The target is the HTH-type transcriptional regulator YdgJ.

Target sequence: MLLLNKQISSKFERCAGISASRLQLLCKLYQVDEISQTLLQKEVGIDGAAVTRHLKQLEATAMVTRRTKPEDNRVTLVSLTDYGRERIITYRQERSQFVDRLLQSFDETQRHQLADMLQVMNGHMSEMD

Starting antibody Fv, numbered sequentially along each chain: VH: QVQLVQSGSELKKPGASVRISCKASGYIFTHNPINWVRQAPGQGLEWMGWIHPKLREPTYAQAFTGRFVFSLDTSVNTAYLQINSLEAGDTAVYYCARQNPFNPTASDYWGQGTLVTVSS VL: QSALTQPPSASGSPGQSVTISCTGTSSDVGDNPEVSWYQQHPGSAPKLIIYEDKHPFSGVPDRFSGSKSGNTASLTVSGLQAEDEADYYCSSVDKKYLIVFGGGTKLTVL

Folding the sequences together gives this model.
């Protein structure tokens, strides 16, 4: 299960030309309107200097914006631009199409059976903790 | 299939102008910036700048501020490079390349290149 | 001018490994997570082979690998084949987040 999921993620990331760490940043930014850079660093668990460099590069390509909080100039706030949000939506659509091709030999019944089996396995894994 | 198709080679005299086209297909044109890259004969790659369909102003590398002009026509999915007041030193192959907005140093698809020759 | 220094040439015999260096500063290589590598055969456009220091792009054989230590990024081509004979360029961003290329390395397969 973990090996298959890792293989799927790695293969799609190669096609899209984006690393897992940068993707984690963007996925977190997609879930919120705006977040402090410090909280973002804590939530993704990536080195703070690396997060700063990722964000500056994404800002240069108009994917994100950063601003100083008016009340406290030590706080940097980060958000996706409308363009950045559109690109994440398109990325998710392309990933869905990739998954559809992986499943193309399975009918609807087989896909539901696979989903049920995986859900049972995930439940067992959670109880093992 | 993502494809960038550039206009054909050009032979020009010093002082003339040239306009290179780069027609994109196989993706939503406004989703990616376009880089322009120069390669003089026998030399390495030289980044000239980029133009983003969602931004108003192109970005130029310092050496390319002035005679070099990037533009877009989104109605025909085409990027343009215009070189004014051509000099012999402008003889080169000029490439357009699609930039990955997630990763600015990753240009994933390239045009075939356009040779511009400037001779008196 | 190139801010990224590459050796002008490298060579190896079929089946061997060759490493091409790309040396810059802390701001464009050392602290920057974004070194990319390109392969260019004569008469052809460059092709992206490595992104984000070490990740092979789609369709790139696993014998191409990237690494970074200090202010030097490295491209390693293992199991050399005749078709690996090409020019190789590193690319990064500078302090102003403008793209730069290394000077290029001509790889000869002996």
């Amino acid at each position: 299960m973990l090996l298959l999921n890792k293989q799927i993620s790695s293969k799609f990331e190669r096609c899209a030309g984006i690393s897992a760490s940068r993707l984690q940043l963007l996925c977190k930014l997609y879930q919120v309107d705006e977040i402090s850079q410090t909280l973002l660093q804590k939530e993704v668990g990536i080195d703070g200097a690396a997060v700063t460099r990722h964000l500056k590069q994404l800002e240069a390509t108009a994917m994100v914006t950063r601003r100083t909080k008016p009340e406290d100039n030590r706080v940097t706030l980060v958000s996706l631009t409308d363009y950045g949000r559109e690109r994440i939506i398109t990325y998710r659509q392309e990933r869905s199409q990739f998954v559809d091709r992986l499943l193309q030999s399975f009918d609807e019944t087989q896909r539901h059976q696979l989903a049920d089996m995986l859900q049972v396995m995930n439940g067992h894994m959670s109880e093992m903790d | 299939q993502v494809q960038l198709v550039q206009s054909g080679s050009e032979l020009k005299k010093p002082g003339a102008s040239v306009r290179i086209s780069c027609k994109a297909s196989g993706y939503i044109f406004t989703h990616n910036p376009i880089n322009w890259v120069r390669q003089a004969p026998g030399q390495g790659l030289e980044w000239m700048g980029w133009i983003h369909p969602k931004l108003r102003e192109p970005t130029y590398a310092q050496a390319f501020t002035g005679r070099f002009v990037f533009s877009l026509d989104t109605s025909v999915n085409t990027a343009y490079l215009q070189i004014n007041s051509l000099e012999a030193g402008d003889t080169a192959v000029y490439y357009c390349a699609r930039q990955n907005p997630f990763n600015p140093t990753a240009s994933d698809y390239w045009g075939q290149g356009t040779l511009v020759t400037v001779s008196s | 001018q190139s801010a990224l220094t590459q050796p002008p040439s490298a060579s190896g015999s079929p089946g061997q490994s060759v490493t091409i260096s790309c040396t810059g500063t802390s701001s464009d290589v050392g602290d920057n997570p974004e070194v990319s590598w390109y392969q260019q055969h004569p008469g052809s456009a460059p092709k992206l082979i490595i992104y984000e220091d070490k990740h092979p792009f789609s369709g790139v054989p696993d014998r191409f690998s990237g690494s970074k230590s200090g202010n030097t990024a490295s491209l390693t081509v293992s199991g050399l084949q005749a078709e690996d004979e090409a020019d190789y360029y590193c690319s990064s961003v500078d302090k102003k987040y403008l793209i730069v290329f290394g000077g290029g390395t001509k790889l000869t397969v002996l």

Nothing here was measured at the bench: every structure and every effect on binding is a model's prediction.

## Mutant 1: light S58M

Light S58M leaves predicted binding about the same, so the starting design remains the incumbent. In CDR-L2, light Ser58 makes a backbone-to-backbone hydrogen bond with target Arg14 and rests against target Cys15. Methionine does likewise, and its longer side chain finds no new partner.

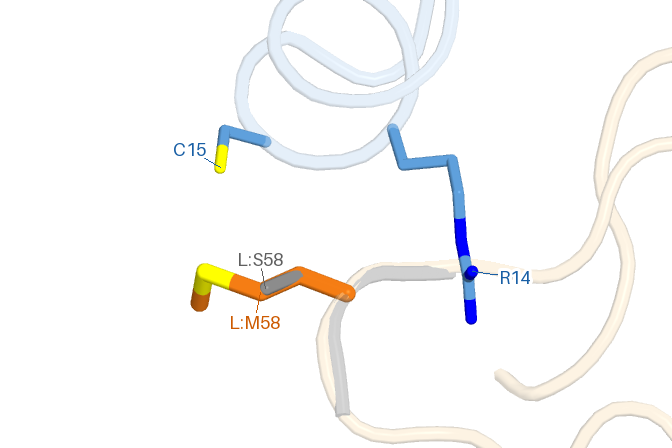
Light S58M beside target Arg14 and Cys15, with the old side chain gray, the new one orange and target residues blue. These views use one predicted model apiece and draw its polar contacts as dashes; the text counts only contacts that most of the models share.

## Mutant 2: heavy W50I/N100H/N103E, light E52T

Heavy W50I/N100H/N103E with light E52T is predicted to impair binding severely and is discarded. In the incumbent, heavy Trp50 lies against target Ala60, heavy Asn100 hydrogen-bonds to the backbone of target Ala16 and Gly17, and heavy Asn103 grazes target Gly17 and Arg22. Light Glu52 hydrogen-bonds to target Ser19.

The model cannot place the mutant reliably. Disrupted hydrogen bonding along this target loop is a plausible cause, but no single substitution can be blamed.

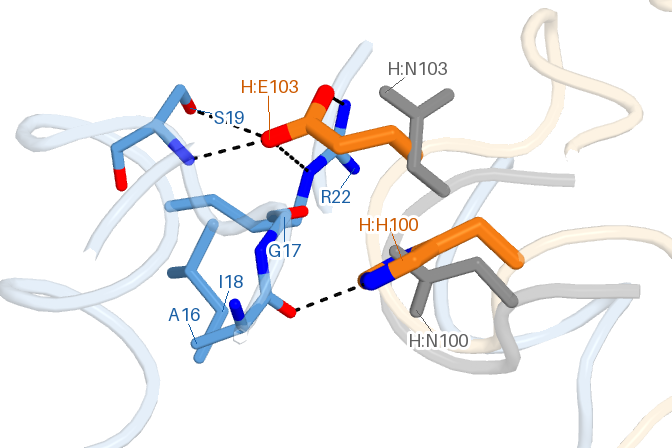
Heavy N100H/N103E with target Ala16, Gly17, Ile18, Ser19 and Arg22.

## Mutant 3: light P56Q

With light P56Q, the modelled interaction is essentially unchanged, and the incumbent stays. Glutamine keeps the backbone hydrogen bond from this CDR-L2 position to target Arg14 but loses the proline ring's packing against it. That packing apparently contributes little.

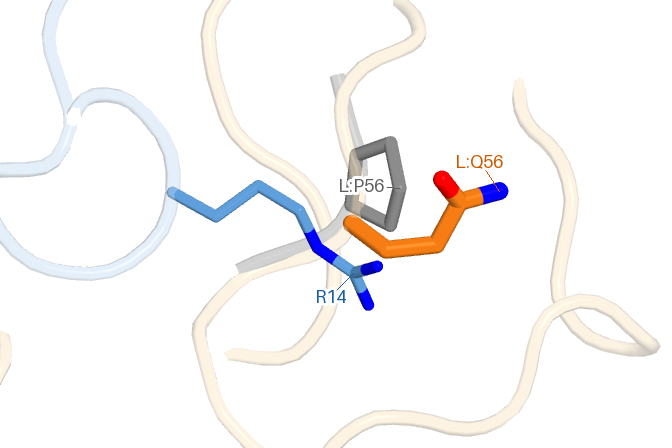
Light P56Q next to target Arg14.

## Mutant 4: heavy H52R/F102E, light N32R/F57G

Heavy H52R/F102E plus light N32R/F57G is far inferior by the score and is dropped. Heavy Phe102, in CDR-H3, normally sits among target Ile18, Leu26, Met63, Arg87 and Ile88. Heavy His52 touches target Tyr83, light Asn32 hydrogen-bonds to target Gln57, and light Phe57 covers target Gly17.

No trustworthy arrangement emerges for the mutant. Burying a carboxylate in a largely hydrophobic pocket should be costly, which makes heavy F102E a suspect, although the other substitutions may contribute.

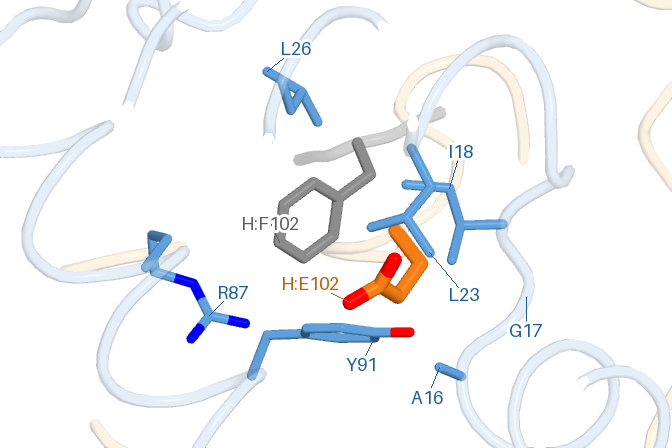
Heavy F102E laid onto the earlier design's pose, near target Ile18, Leu23, Leu26, Arg87 and Tyr91.

## Mutant 5: heavy F102W

Heavy F102W is predicted to improve binding and becomes the incumbent. Tryptophan retains the packing against target Ile18, Leu26, Met63 and Arg87, along with the backbone hydrogen bond to target Arg22. It trades contact with target Ile88 for Tyr91 and adds a hydrogen bond to the backbone of target Ala16. An indole offers both a broad nonpolar face and an NH donor, which may suit a greasy pocket edged by backbone.

The surroundings shift too. Light Tyr51 gains a hydrogen bond to the backbone of target Ile18, for example, while heavy Pro101 loses contact with target Met63 and Tyr83.

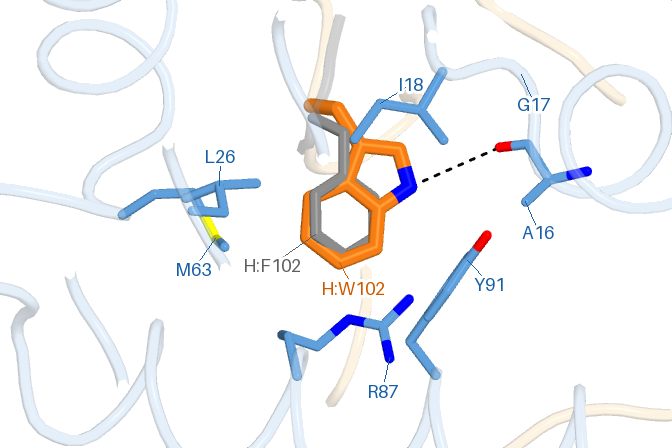
Heavy F102W among target Ala16, Ile18, Leu26, Met63, Arg87 and Tyr91.

## Mutant 6: light P33W

The modelled interaction gets stronger with light P33W, which is carried forward. The residue's own contacts hardly explain this: proline only brushes target Gln57, and tryptophan only brushes target Arg53.

Nearby, the backbone of light Val29 gains a hydrogen bond to target Lys56, and light Asn32 meets target Thr52. Replacing a rigid proline may let CDR-L1 settle differently against this helix. The predicted gain comes even though light Ser58 loses its bond to target Arg14 and light Lys68 approaches the similarly charged target Arg53.

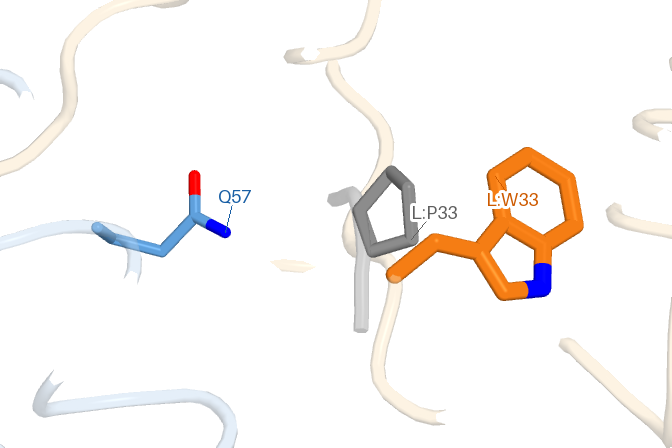
Light P33W near target Gln57.

## Mutant 7: light S58M

Light S58M, tried on the new incumbent, is level by the score and is not kept. Either side chain leans on target Cys15. A hydrogen bond appears elsewhere, between heavy His52 and target Tyr83, without evident benefit.

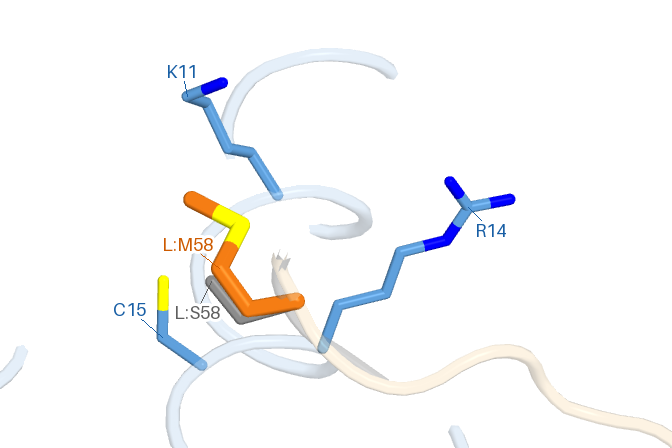
Light S58M with target Lys11, Arg14 and Cys15.

## Mutant 8: heavy H31G

Heavy H31G has little predicted effect on binding, so histidine stays. Removing this CDR-H1 side chain gives up packing against target Arg87 and Thr90, but the backbone still hydrogen-bonds to target Tyr83 and Arg87. The main chain probably does most of the useful work here.

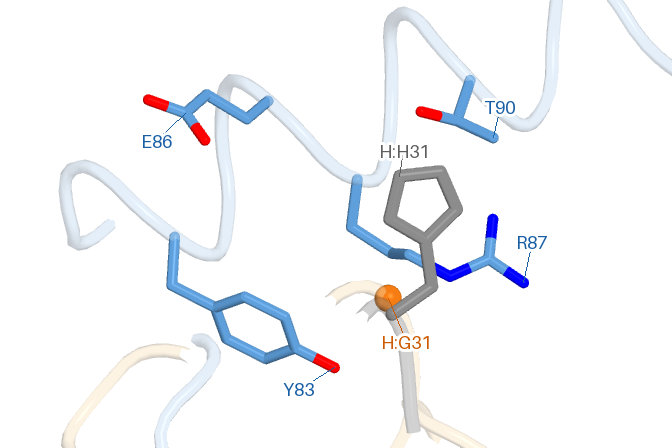
Heavy H31G facing target Tyr83, Glu86, Arg87 and Thr90.

## Mutant 9: heavy H31E/H52L/W102D, light D94W

With heavy H31E/H52L/W102D and light D94W, the modelled interaction gets much weaker, and the set is rejected. Heavy Asp102 forms a salt bridge with target Arg22 and a hydrogen bond to target Tyr91. It still touches target Ile18 but loses the indole's reach to target Leu26, Met63, Arg87 and Ile88. Neighboring heavy Asn100 and Asn103 lose hydrogen bonds as well.

Heavy Glu31 gains a salt bridge to target Arg87, heavy Leu52 stays against target Tyr83, and light position 94 loses its backbone bond to target Lys56. New salt bridges seemingly cannot make up for a vacated hydrophobic pocket, though the substitutions are not tested separately.

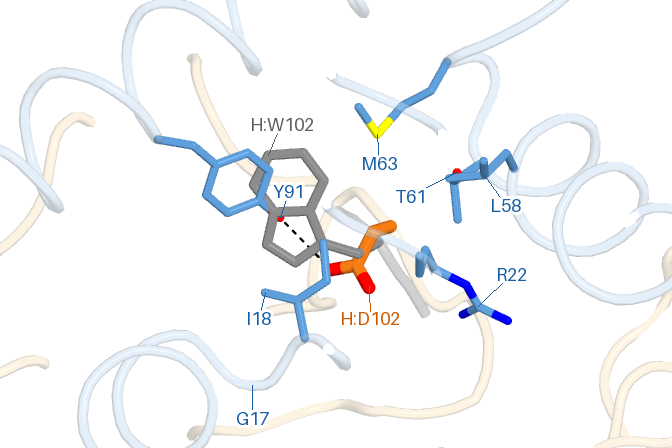
Heavy W102D among target Ile18, Arg22, Leu58, Met63 and Tyr91.

## Mutant 10: heavy W102F

Reverting with heavy W102F roughly ties the incumbent by the score, and tryptophan is retained. Phenylalanine loses the hydrogen bond to target Ala16 and contact with target Arg87 and Ile88, yet still nestles against target Ile18, Leu26, Met63 and Tyr91. Light Tyr51 picks up contacts with target Glu13 and Arg14. Tryptophan's earlier advantage may therefore depend on the rest of the design.

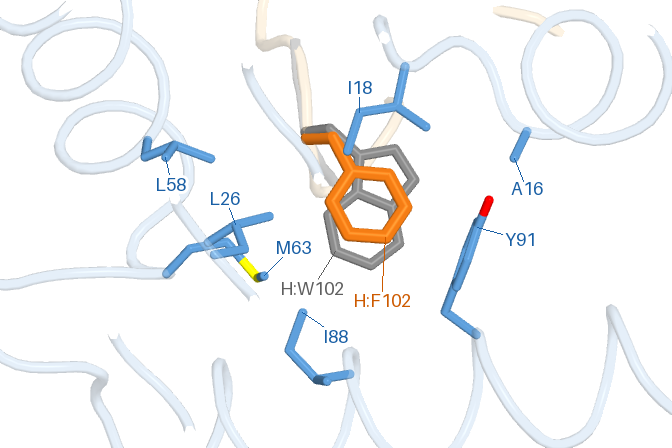
Heavy W102F with target Ala16, Ile18, Leu26, Met63, Ile88 and Tyr91.

## Mutant 11: heavy W102Y

Heavy W102Y is predicted neither to improve nor to impair binding appreciably, leaving the incumbent in place. Tyrosine packs much as phenylalanine does and likewise lacks the bond to target Ala16. The pocket appears to need an aromatic ring more than that particular hydrogen bond.

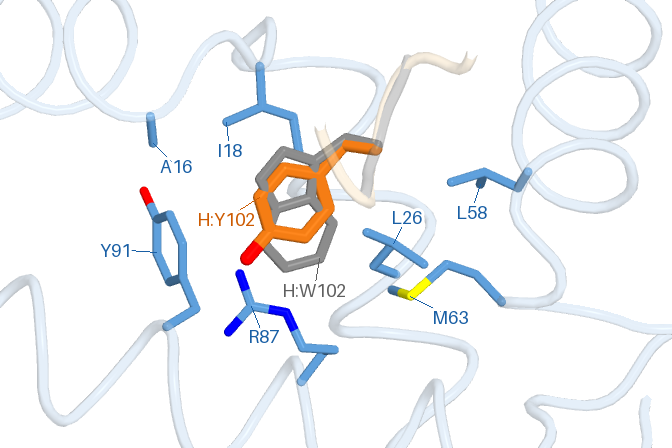
Heavy W102Y with target Ala16, Ile18, Leu26, Met63, Arg87 and Tyr91.

## Mutant 12: heavy H52W

The modelled interaction holds steady with heavy H52W, which is not adopted. In CDR-H2, histidine touches target Tyr83, and tryptophan extends that contact to target Thr61 and Ala62. Meanwhile light Asp94 loses its backbone bond to target Lys56, so the extra surface may be offset or simply worth little.

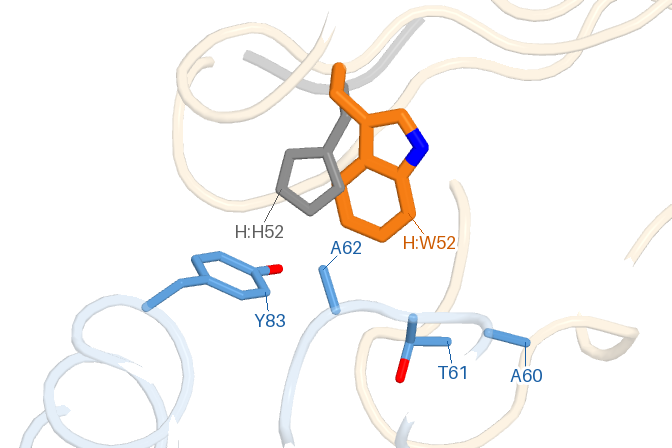
Heavy H52W beside target Ala60, Thr61, Ala62 and Tyr83.

## Mutant 13: light Y97W

Light Y97W scores about the same as the incumbent and is set aside. This CDR-L3 tyrosine lies along target Lys56, Glu59 and Ala60, hydrogen-bonding to the glutamate. Tryptophan gives up target Glu59 and touches target Gln57 instead, while light Val29 and Asp94 lose backbone bonds to target Lys56. The larger ring seems only to redistribute contacts.

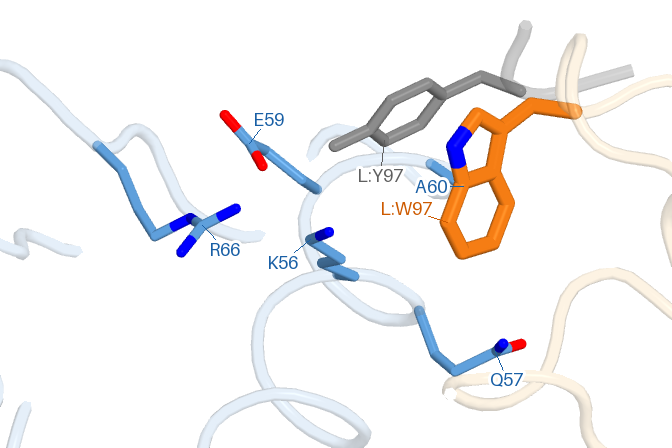
Light Y97W near target Lys56, Gln57, Glu59 and Ala60.

## Mutant 14: light N32D

Predicted binding hardly moves with light N32D, so asparagine remains. Aspartate preserves the CDR-L1 packing against target Thr52 and Arg53 and adds a salt bridge to target Lys56. Charged groups must shed water to pair, which may cancel the attraction here.

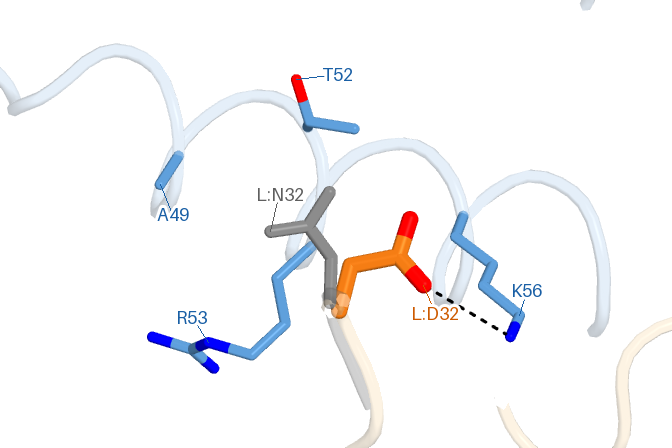
Light N32D with target Ala49, Thr52, Arg53 and Lys56.

## Mutant 15: light F57Q

Light F57Q makes no clear difference by the score, and the incumbent stands. The backbone hydrogen bond to target Arg14 survives, while the ring's contact with target Gly17 disappears, as does that of light Ser58 with target Cys15. As at light position 56, the backbone seems to matter more than the side chain.

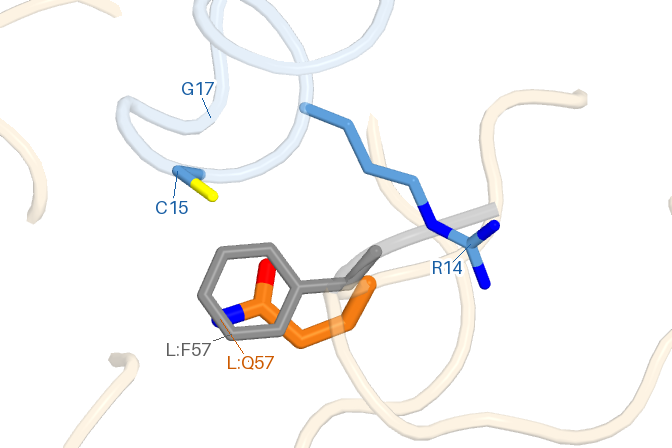
Light F57Q beside target Arg14, Cys15 and Gly17.

## Mutant 16: heavy S107F, light E34D/S58M/Y97E

Heavy S107F with light E34D/S58M/Y97E is superior by the score and takes over as the incumbent. In CDR-L1, light Glu34 forms salt bridges with target Arg22 and Arg53. The shorter aspartate keeps only the former, stays against target Gln57 and adds a backbone hydrogen bond to it. Light Met58 restores the backbone bond with target Arg14, and light Asp31 gains a salt bridge and a backbone bond to target Lys56.

Heavy position 107 has no consistent target contact before or after, and light Glu97 gives up the tyrosine's contacts. A better-seated CDR-L1 could explain the gain, but no substitution can be credited individually, and light S58M alone was neutral both times.

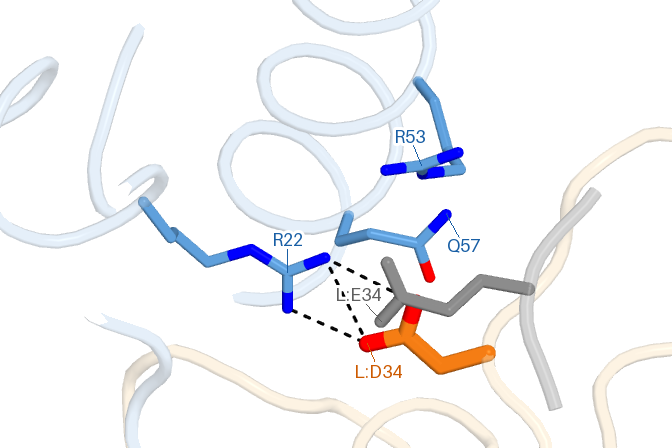
Light E34D with target Arg22, Arg53 and Gln57.

## The resulting design

Mutant 16 is the best overall and is predicted to bind far better than the start, with a confidently modelled interface. It carries heavy F102W/S107F and light P33W/E34D/S58M/Y97E.

Final sequence: VH: QVQLVQSGSELKKPGASVRISCKASGYIFTHNPINWVRQAPGQGLEWMGWIHPKLREPTYAQAFTGRFVFSLDTSVNTAYLQINSLEAGDTAVYYCARQNPWNPTAFDYWGQGTLVTVSS VL: QSALTQPPSASGSPGQSVTISCTGTSSDVGDNWDVSWYQQHPGSAPKLIIYEDKHPFMGVPDRFSGSKSGNTASLTVSGLQAEDEADYYCSSVDKKELIVFGGGTKLTVL

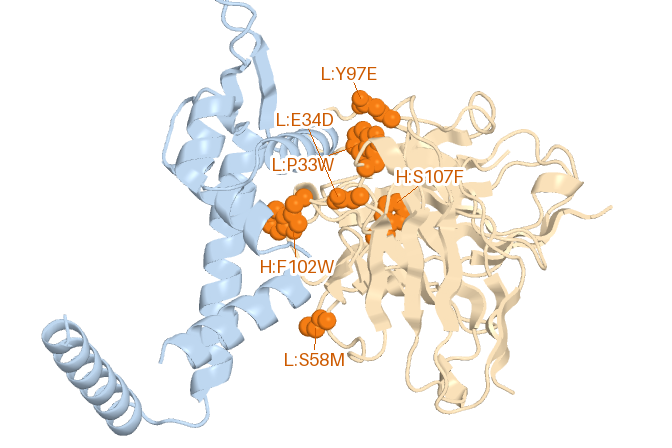
The whole final complex, with the target pale blue, the binder pale orange and side chains that differ from the start as orange spheres.

The predictions favor an aromatic side chain at heavy 102, filling the pocket formed by target Ile18, Leu26, Met63 and Tyr91. Tryptophan brings a gain initially, although phenylalanine and tyrosine match it later. They also favor tryptophan over proline at light 33, where it ends up against target Lys56, Gln57 and Ala60.

Polar contacts complete the modelled interface. Acidic light Asp34 and Glu52 pair with target Arg22, light Asp31 with target Lys56, and light Asp62 with target Arg14, while basic heavy Lys54 meets target Glu86. Heavy Asn100 and light Tyr51 and Glu52 hydrogen-bond to the target backbone between Glu13 and Ser19. Heavy 31 and light 56 to 58 appear to act mainly through their backbones and tolerate the side chains tried.

The predictions argue against combinations that put an acid at heavy 102 or replace several hydrogen-bonding partners of the target's Gly17 to Ser19 loop. They give little reward for a larger ring at heavy 52 or light 97, or for an added salt bridge at light 32.